The target is a beta-lactamase from Campylobacter concisus.

Target sequence: MLQPSELVSRAKEYEKASKLYFKACKLDFADACNNLASLYDDALGVEKDDEVAFRYYNKACRLDSASGCKHLAYFYYHGIGTKKDKKLSKKELNKACKLGLKEACEIVRDFH

Starting binder, a nanobody numbered sequentially along its chain: QVQLVESGGGVVQPGRSLRLSCAASGSVSSIKNMGWYRQAPGKQRELVASINIRVGSINYADSVKGRFTISRDNSKNTMYLQMNSLKPEDTAVYYCYAKVPESYSTNPFGGLYYWGQGTQVTVSS

The predicted pose of the binder on its target:
């Protein structure tokens, strides 16, 4: 368990990372968009914001991040940061599968 | 696998308080985030409060700041949501959630999230 002062230091490091990921995502680096989304999803260095996380996972998926597509599918499946939509969830999970994420392929085959 | 069970919901008048509980069992040591979402009829599920266990940050929706408090009792693996000064717009089904590292998920959706079944909170006169 981290001490309070170490927790504050870790939060500042994540805040700096979010600013760098933001710049890289503006330059259309898919991994940066995915990482930025995860910071908002997990409240690391930024306040938790499901709608912002959704938008950046969506951009990551448009830029062919398989991880971005998988997380986007989760957000659609559960209605996090967006309206629940199982059809769009399956569509984005299929894209993650086609991008090489084999786990996604198995989930799509047994999609419920 | 993580199992979550909510309790403490009910019908109360505006201005009153409720305390929700979320008891976690299973692989509880793997949980990295916990918190509460709520969903009113015809509306999207929305974040109420969350805690990132690994860095200790706590986040609240603007609509509940100053009225709701999230806390944990590690000895019972239970998370609480103290809801004070309840308003009719707080009426919803409240779901607790937990996130685990992606590599340890056995959820069929490969999910980072586990959800409880929900507990109804109704605020009306």
């Amino acid at each position: 368990m981290l001490q309070p002062s170490e927790l504050v230091s870790r939060a500042k490091e994540y805040e700096k990372a979010s600013k760098l990921y933001f710049k890289a995502c503006k330059l259309d680096f898919a991994d940066a968009c995915n990482n930025l989304a995860s910071l908002y999803d997990d409240a690391l260095g930024v306040e938790k914001d499901d709608e912002v996380a959704f938008r950046y996972y969506n951009k990551a998926c448009r830029l062919d991040s398989a991880s971005g597509c998988k997380h986007l599918a989760y957000f659609y499946y559960h209605g996090i940061g967006t309206k629940k939509d199982k059809k769009l969830s399956k569509k984005e999970l299929n894209k993650a599968c086609k991008l090489g994420l084999k786990e996604a392929c198995e989930i799509v085959r047994d999609f419920h | 696998q993580v199992q979550l069970v909510e309790s403490g919901g009910g019908v109360v008048q505006p201005g009153r308080s409720l305390r929700l509980s979320c008891a976690a069992s299973g692989s509880v040591s793997s949980i990295k985030n916990m918190g509460w979402y709520r969903q009113a009829p015809g509306k999207q599920r929305e974040l109420v409060a969350s805690i990132n266990i690994r860095v200790g940050s706590i986040n609240y929706a603007d609509s509940v700041k100053g009225r709701f408090t999230i806390s944990r009792d590690n000895s019972k693996n239970t998370m609480y949501l103290q809801m004070n000064s309840l308003k009719p717009e707080d009426t919803a089904v409240y779901y607790c959630y937990a996130k685990v590292p992606e590599s340890y998920s056995t959820n069929p959706f490969g999910g980072l999230y586990y959800w409880g079944q929900g507990t109804q909170v109704t605020v009306s006169s």

All structures and binding effects here are computed, not measured, and could be mistaken.

Problem: S105G and G111M change two residues in the binder's CDR3 loop, neither in steady contact with the target. Is their predicted effect on affinity positive, negative, or null?

Solution: Positive, and both swaps are kept. The binder shifts, with Met111 grazing target Asp42 and His71. Binder Arg54 replaces Lys32 in a salt bridge to Asp42. Adding or removing glycine alters backbone freedom, so the pair may reshape the loop.

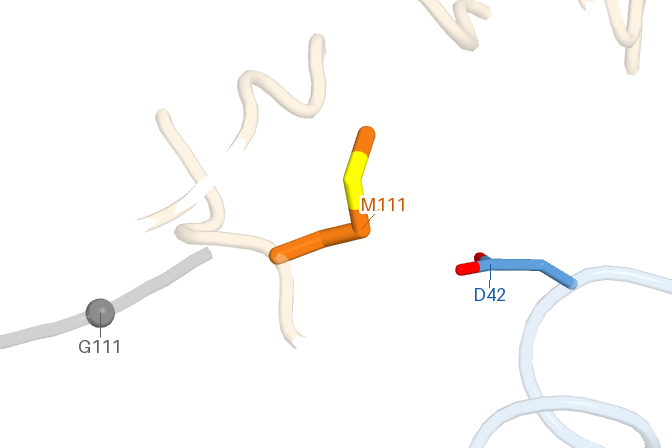
G111M near target Asp42, with the old binder laid onto the new pose; old side chains are gray, new ones orange and target residues blue. These views use one predicted model apiece and draw its polar contacts as dashes; the description keeps to bonds found in a majority of the models.

Problem: Y104R replaces a CDR3 tyrosine that hydrogen-bonds to target Lys70 and Glu103 and rests against Leu101. Is predicted binding tighter, looser, or the same?

Solution: Much looser, with no reliable placement of the binder. Arginine loses the aromatic ring and may be repelled by Lys70.

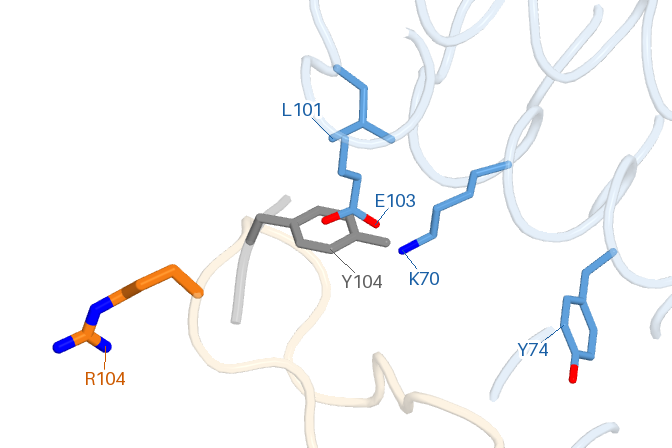
Y104R with target Lys70, Tyr74, Leu101 and Glu103.

Problem: Y104P removes the same tyrosine, while N107S shortens a CDR3 residue that touches target Asn34 and Asn35 and hydrogen-bonds to Ser38. Would this design be expected to bind less well than the best design so far?

Solution: Yes, far less well, and its position is uncertain. Losing the tyrosine's contacts would explain both this design and the previous one, though N107S may contribute.

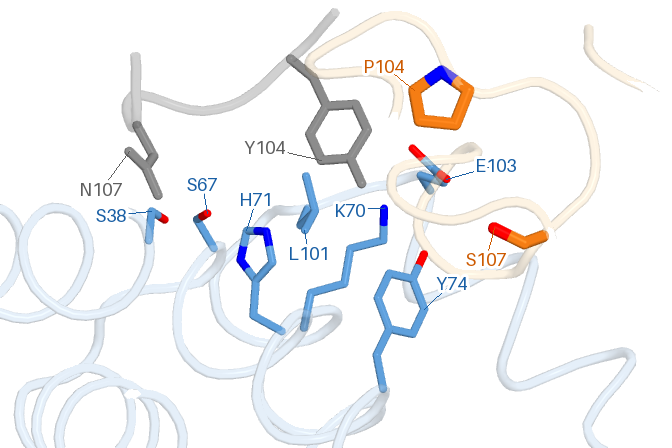
Y104P and N107S laid onto the earlier pose, near target Ser38, Lys70 and Glu103.

Problem: G56L enlarges a CDR2 residue that brushes target Leu7. K99N replaces a CDR3 lysine that forms salt bridges with target Asp41 and Asp42. Is the modelled effect on affinity positive, negative, or null?

Solution: Strongly negative, with no dependable pose. Neutral asparagine cannot balance the two aspartates, a likely cost, although the leucine could also interfere.

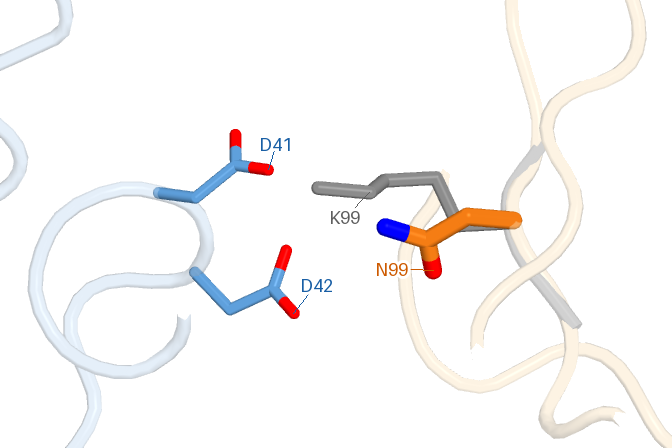
K99N laid onto the earlier pose, beside target Asp41 and Asp42.

Problem: F109K replaces a CDR3 ring that currently lies against target Tyr14, Tyr21, Asn35, Ser38 and Leu39. Give a verdict on predicted binding: tighter, looser, or the same?

Solution: Tighter, and the swap is kept. The binder shifts again, and Lys109 forms a salt bridge with target Asp110. Binder Ser57 and Asn59 hydrogen-bond to the backbone of target Ala43 and Lys48, respectively, while Lys32 takes Asp42 back from Arg54. The benefit may lie in this overall rearrangement.

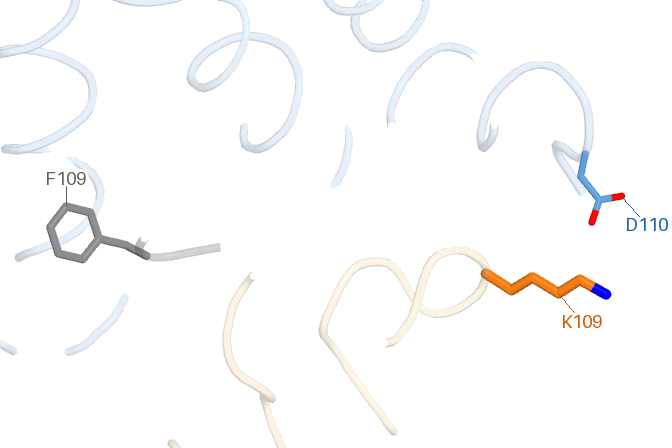
F109K with target Asp110, the old binder laid onto the new pose.

Problem: The next design combines S50A and G56A in CDR2 with Y104F and Y113N in CDR3. Ser50 touches target Lys48, and Tyr113 hydrogen-bonds to target Asp41 and lies against His78 and Ile80. Gly56 and Tyr104 now lack steady contacts. Is weaker binding predicted?

Solution: Yes, far weaker, and the complex is unresolved. Loss of the Tyr113 ring is a plausible cause, but the four swaps cannot be separated.

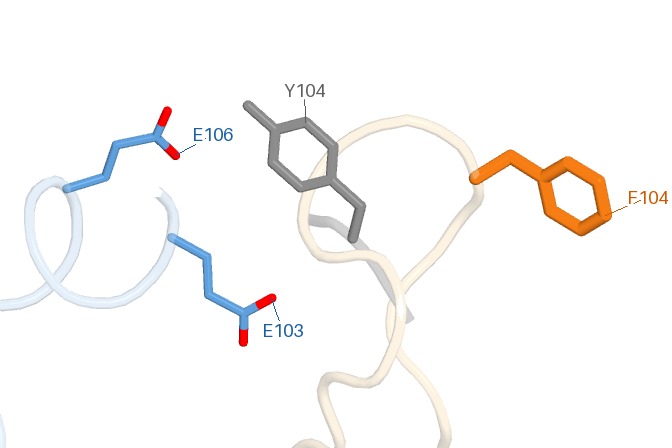
Y104F laid onto the earlier pose, near target Glu103 and Glu106.

Problem: R54Q, G56T and Y104F alter binder residues without steady contacts. They come with E102Y, where the CDR3 glutamate pairs with target Lys70 and hydrogen-bonds to His71. Is the computed effect on affinity positive, negative, or null?

Solution: Strongly negative, with no trustworthy placement. Tyrosine cannot keep the salt bridge to Lys70, which may be part of the reason.

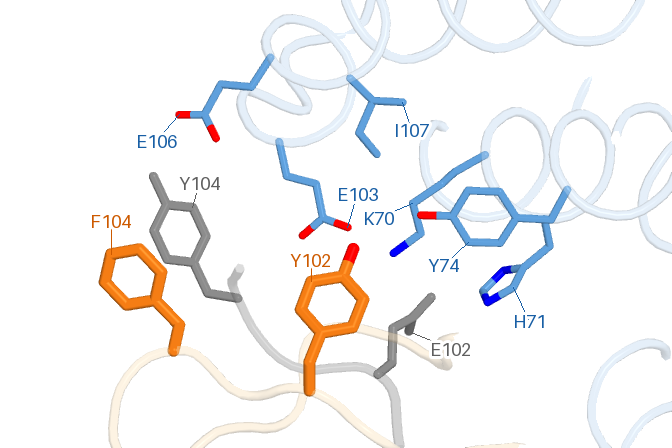
Y104F and E102Y laid onto the earlier pose, near target Lys70, His71, Tyr74 and Glu103.

Problem: S50D and N59G change two CDR2 residues touching target Lys48. Asn59 also bonds to its backbone and touches Glu47. Should predicted binding be tighter, looser, or the same?

Solution: Much looser, and the pose is unreliable. Glycine gives up Asn59's side-chain contacts, and aspartate may fit poorly despite the nearby positive charge.

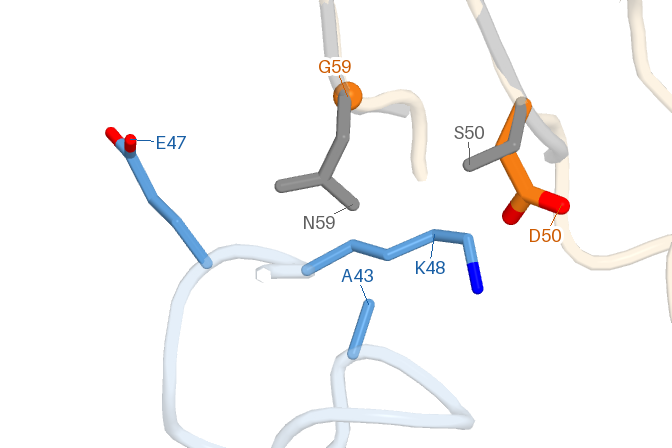
N59G and S50D laid onto the earlier pose, by target Ala43, Glu47 and Lys48.

Problem: N59L, Y97F, K99N and E102G come together. Binder Asn59 bonds to the backbone of target Lys48, which CDR3 Tyr97 grazes, while binder Lys99 and Glu102 hold their salt bridges. Would this design be expected to bind less well?

Solution: Yes, far less well, with no credible pose. Stripping polar groups from several contact points at once probably leaves too little to orient the binder.

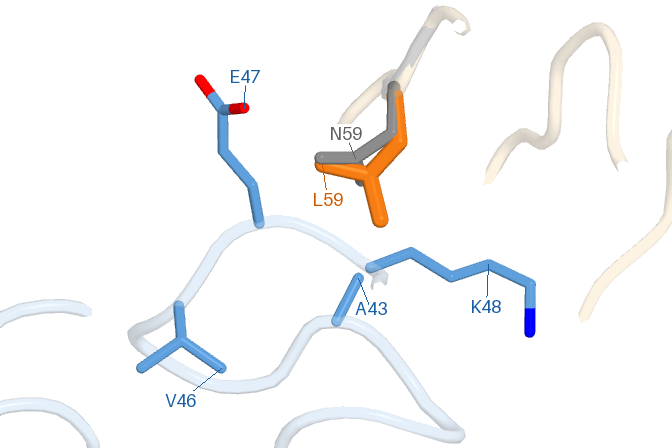
N59L laid onto the earlier pose, by target Ala43, Val46, Glu47 and Lys48.

Problem: T106N changes a CDR3 residue with no steady target contact. Is the predicted effect on affinity positive, negative, or null?

Solution: Roughly null, so the swap is not kept. Asn106 also makes no lasting contact, which probably explains the indifference.

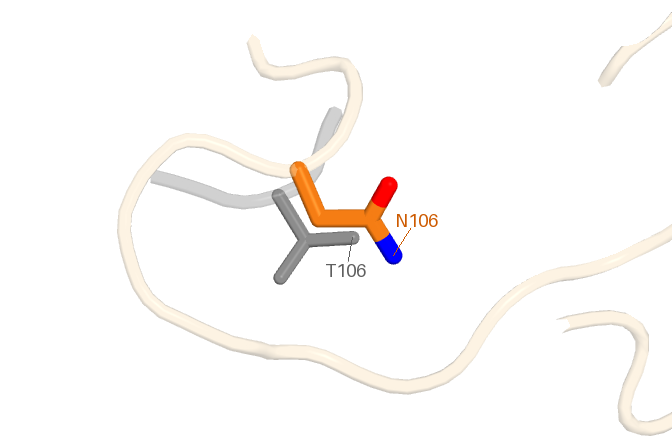
T106N, with no target residue close enough to draw.

Problem: T106N is joined by N52T, P108V and L112D. In CDR2, Asn52 hydrogen-bonds to the backbone of target Asp42. In CDR3, Pro108 brushes target Ile107 and Leu112 rests on target Tyr74. Is modelled binding tighter, looser, or the same?

Solution: Tighter, and all four are kept. Thr52 preserves the hydrogen bond, Asp112 still meets Tyr74, and Val108 sits more fully against Ile107. Binder Asn33 gains a bond to the Asp42 backbone, and Val55 settles against target Arg10 and Tyr14. These gains may outweigh losing Lys109's salt bridge and Glu102's bond to His71, though no single swap can be credited.

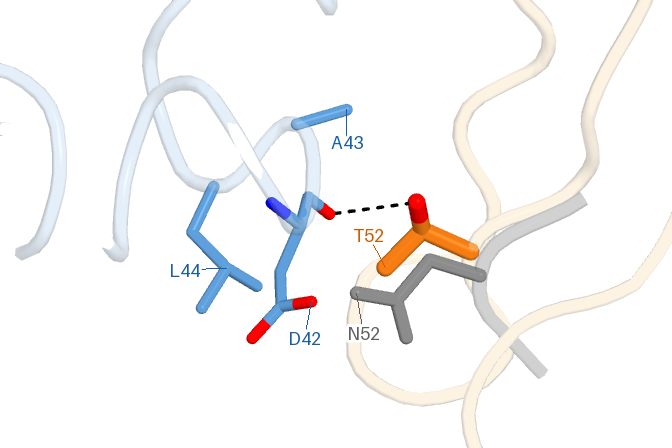
N52T with target Asp42, Ala43 and Leu44.

Problem: R54D reverses the charge of a CDR2 residue now hydrogen-bonded to target Arg10 and Tyr14, despite Arg10's like charge. M111H replaces a binder methionine lying against target Tyr74, Tyr77 and Phe111. Is weaker binding expected than for the best design so far?

Solution: Yes, far weaker. Asp54 does form a salt bridge with Arg10, but the binder shifts and His111 bonds to target Asp42 and His71 instead. Binder Ser57 and Asn59 lose their bonds to the target backbone. The new charge pair apparently cannot repay those losses and the abandoned aromatic patch.

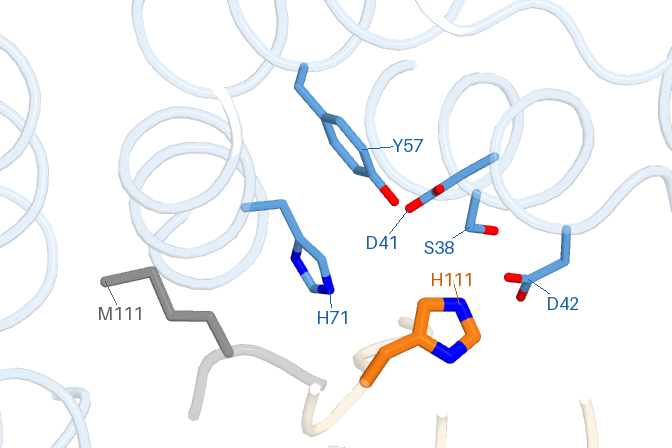
M111H near target Asp41, Asp42 and His71, the old binder laid onto the new pose.

Problem: N33R in CDR1 and T52V replace two residues bonded to the backbone of target Asp42. G56S and D112N alter residues that graze target Leu7 and touch Tyr74, respectively. Is the predicted effect on affinity positive, negative, or null?

Solution: Strongly negative. Arg33 forms salt bridges with Asp41 and Asp42 but approaches positive target Lys48. Val52 lacks threonine's hydroxyl and loses its bond, Ser56 has no steady contact, and Asn112 bonds to Tyr74. Repulsion and lost backbone bonds may outweigh the additions.

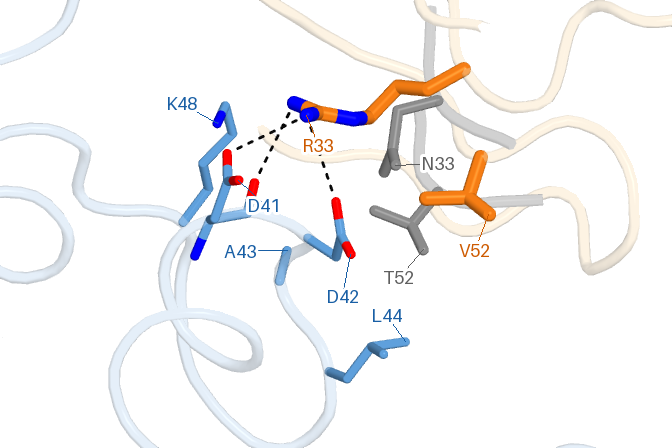
N33R and T52V with target Asp41, Asp42, Ala43, Leu44 and Lys48.

Problem: S57K replaces the binder serine bonded to the backbone of target Ala43, and K99R changes the residue paired with target Asp41 and Asp42. Is computed binding tighter, looser, or the same?

Solution: Looser. Lys57 trades its hydrogen bond for a salt bridge with target Glu47. Arg99 keeps both aspartates but nears target Lys48, and binder Asn33 and Asn59 lose their bonds to the target backbone. The longer side chains may disturb a close fit.

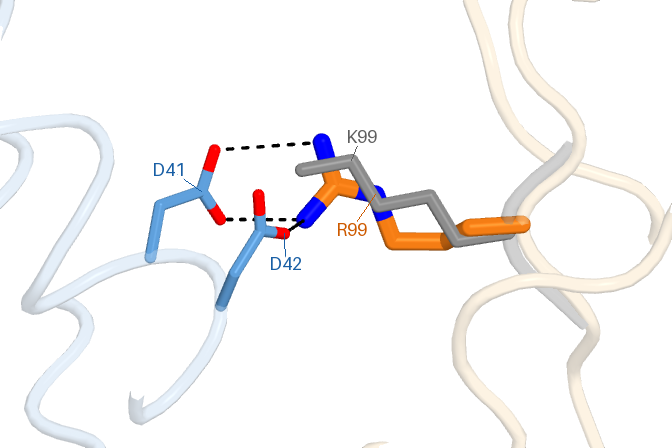
K99R with target Asp41 and Asp42.

Problem: S50R, N59D and Y97S change three binder residues around target Lys48, and Y113F removes the hydroxyl from a ring lying on target His78 and Ile80. Would this design be predicted to bind less well?

Solution: Yes, far less well, with no convincing placement. Arg50 may crowd and repel Lys48, but the cause is not isolated.

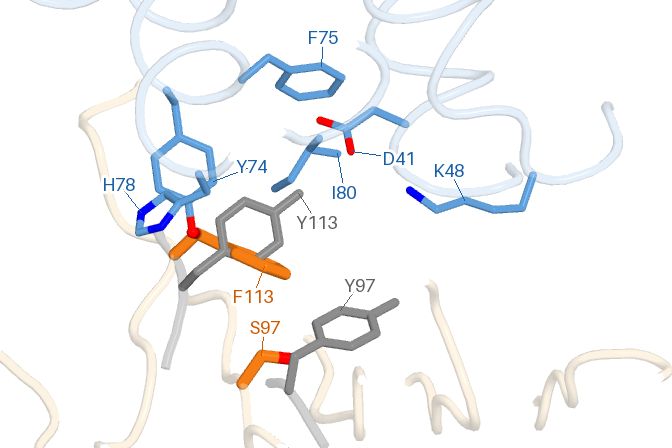
Y113F and Y97S laid onto the earlier pose, near target Asp41, Lys48, His78 and Ile80.

Problem: N33L alone replaces the binder asparagine bonded to the backbone of target Asp42. Is the expected effect on affinity positive, negative, or null?

Solution: Strongly negative. Leucine touches Asp42, but its side chain cannot hydrogen-bond. Binder Thr52 also loses its bond there, and Arg54 its bond to target Tyr14. New polar contacts with target Ser67 and Lys70 do not compensate, suggesting that Asn33 steadies a wider network.

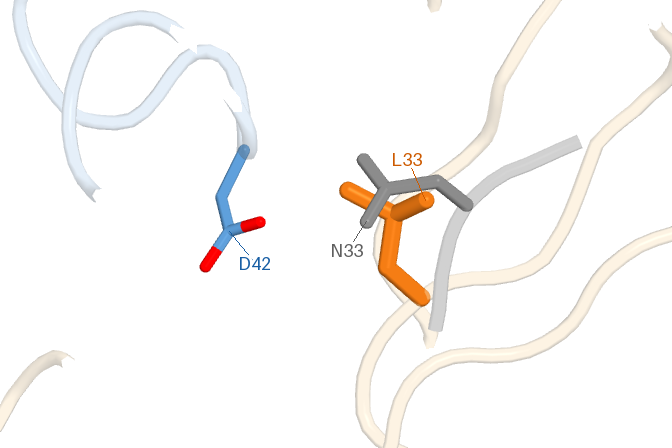
N33L with target Asp42.

The best design overall carries S105G, G111M, F109K, N52T, T106N, P108V and L112D. It is predicted to bind far better than the start, with moderate confidence in its interface.

Final sequence: QVQLVESGGGVVQPGRSLRLSCAASGSVSSIKNMGWYRQAPGKQRELVASITIRVGSINYADSVKGRFTISRDNSKNTMYLQMNSLKPEDTAVYYCYAKVPESYGNNVKGMDYYWGQGTQVTVSS

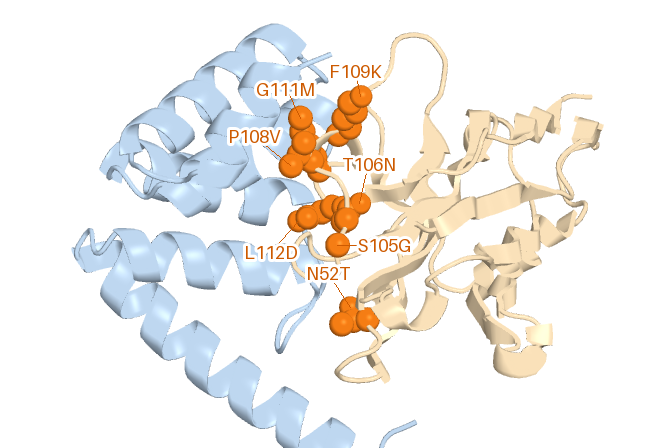
The final complex, target pale blue and binder pale orange, with side chains that differ from the start as orange spheres.

The predictions favor small polar side chains at binder positions 33, 52, 57 and 59, bonding to the backbone of target Asp42, Ala43 and Lys48. They favor keeping binder Lys99 opposite target Asp41 and Asp42, and binder Glu102 opposite target Lys70. Nonpolar and aromatic groups suit the remaining surface: binder Val55 against Tyr14 and Leu44, Val108 against Ile107, Met111 against Tyr74, Tyr77 and Phe111, and Tyr113 and Trp115 against His78 and Ile80.

The predictions disfavor leucine at binder position 33, arginine at 104, extra positive bulk near target Lys48, and salt bridges gained at the expense of backbone hydrogen bonds. Apart from the two single swaps, N33L and Y104R, these cautions rest on combined changes and are less certain.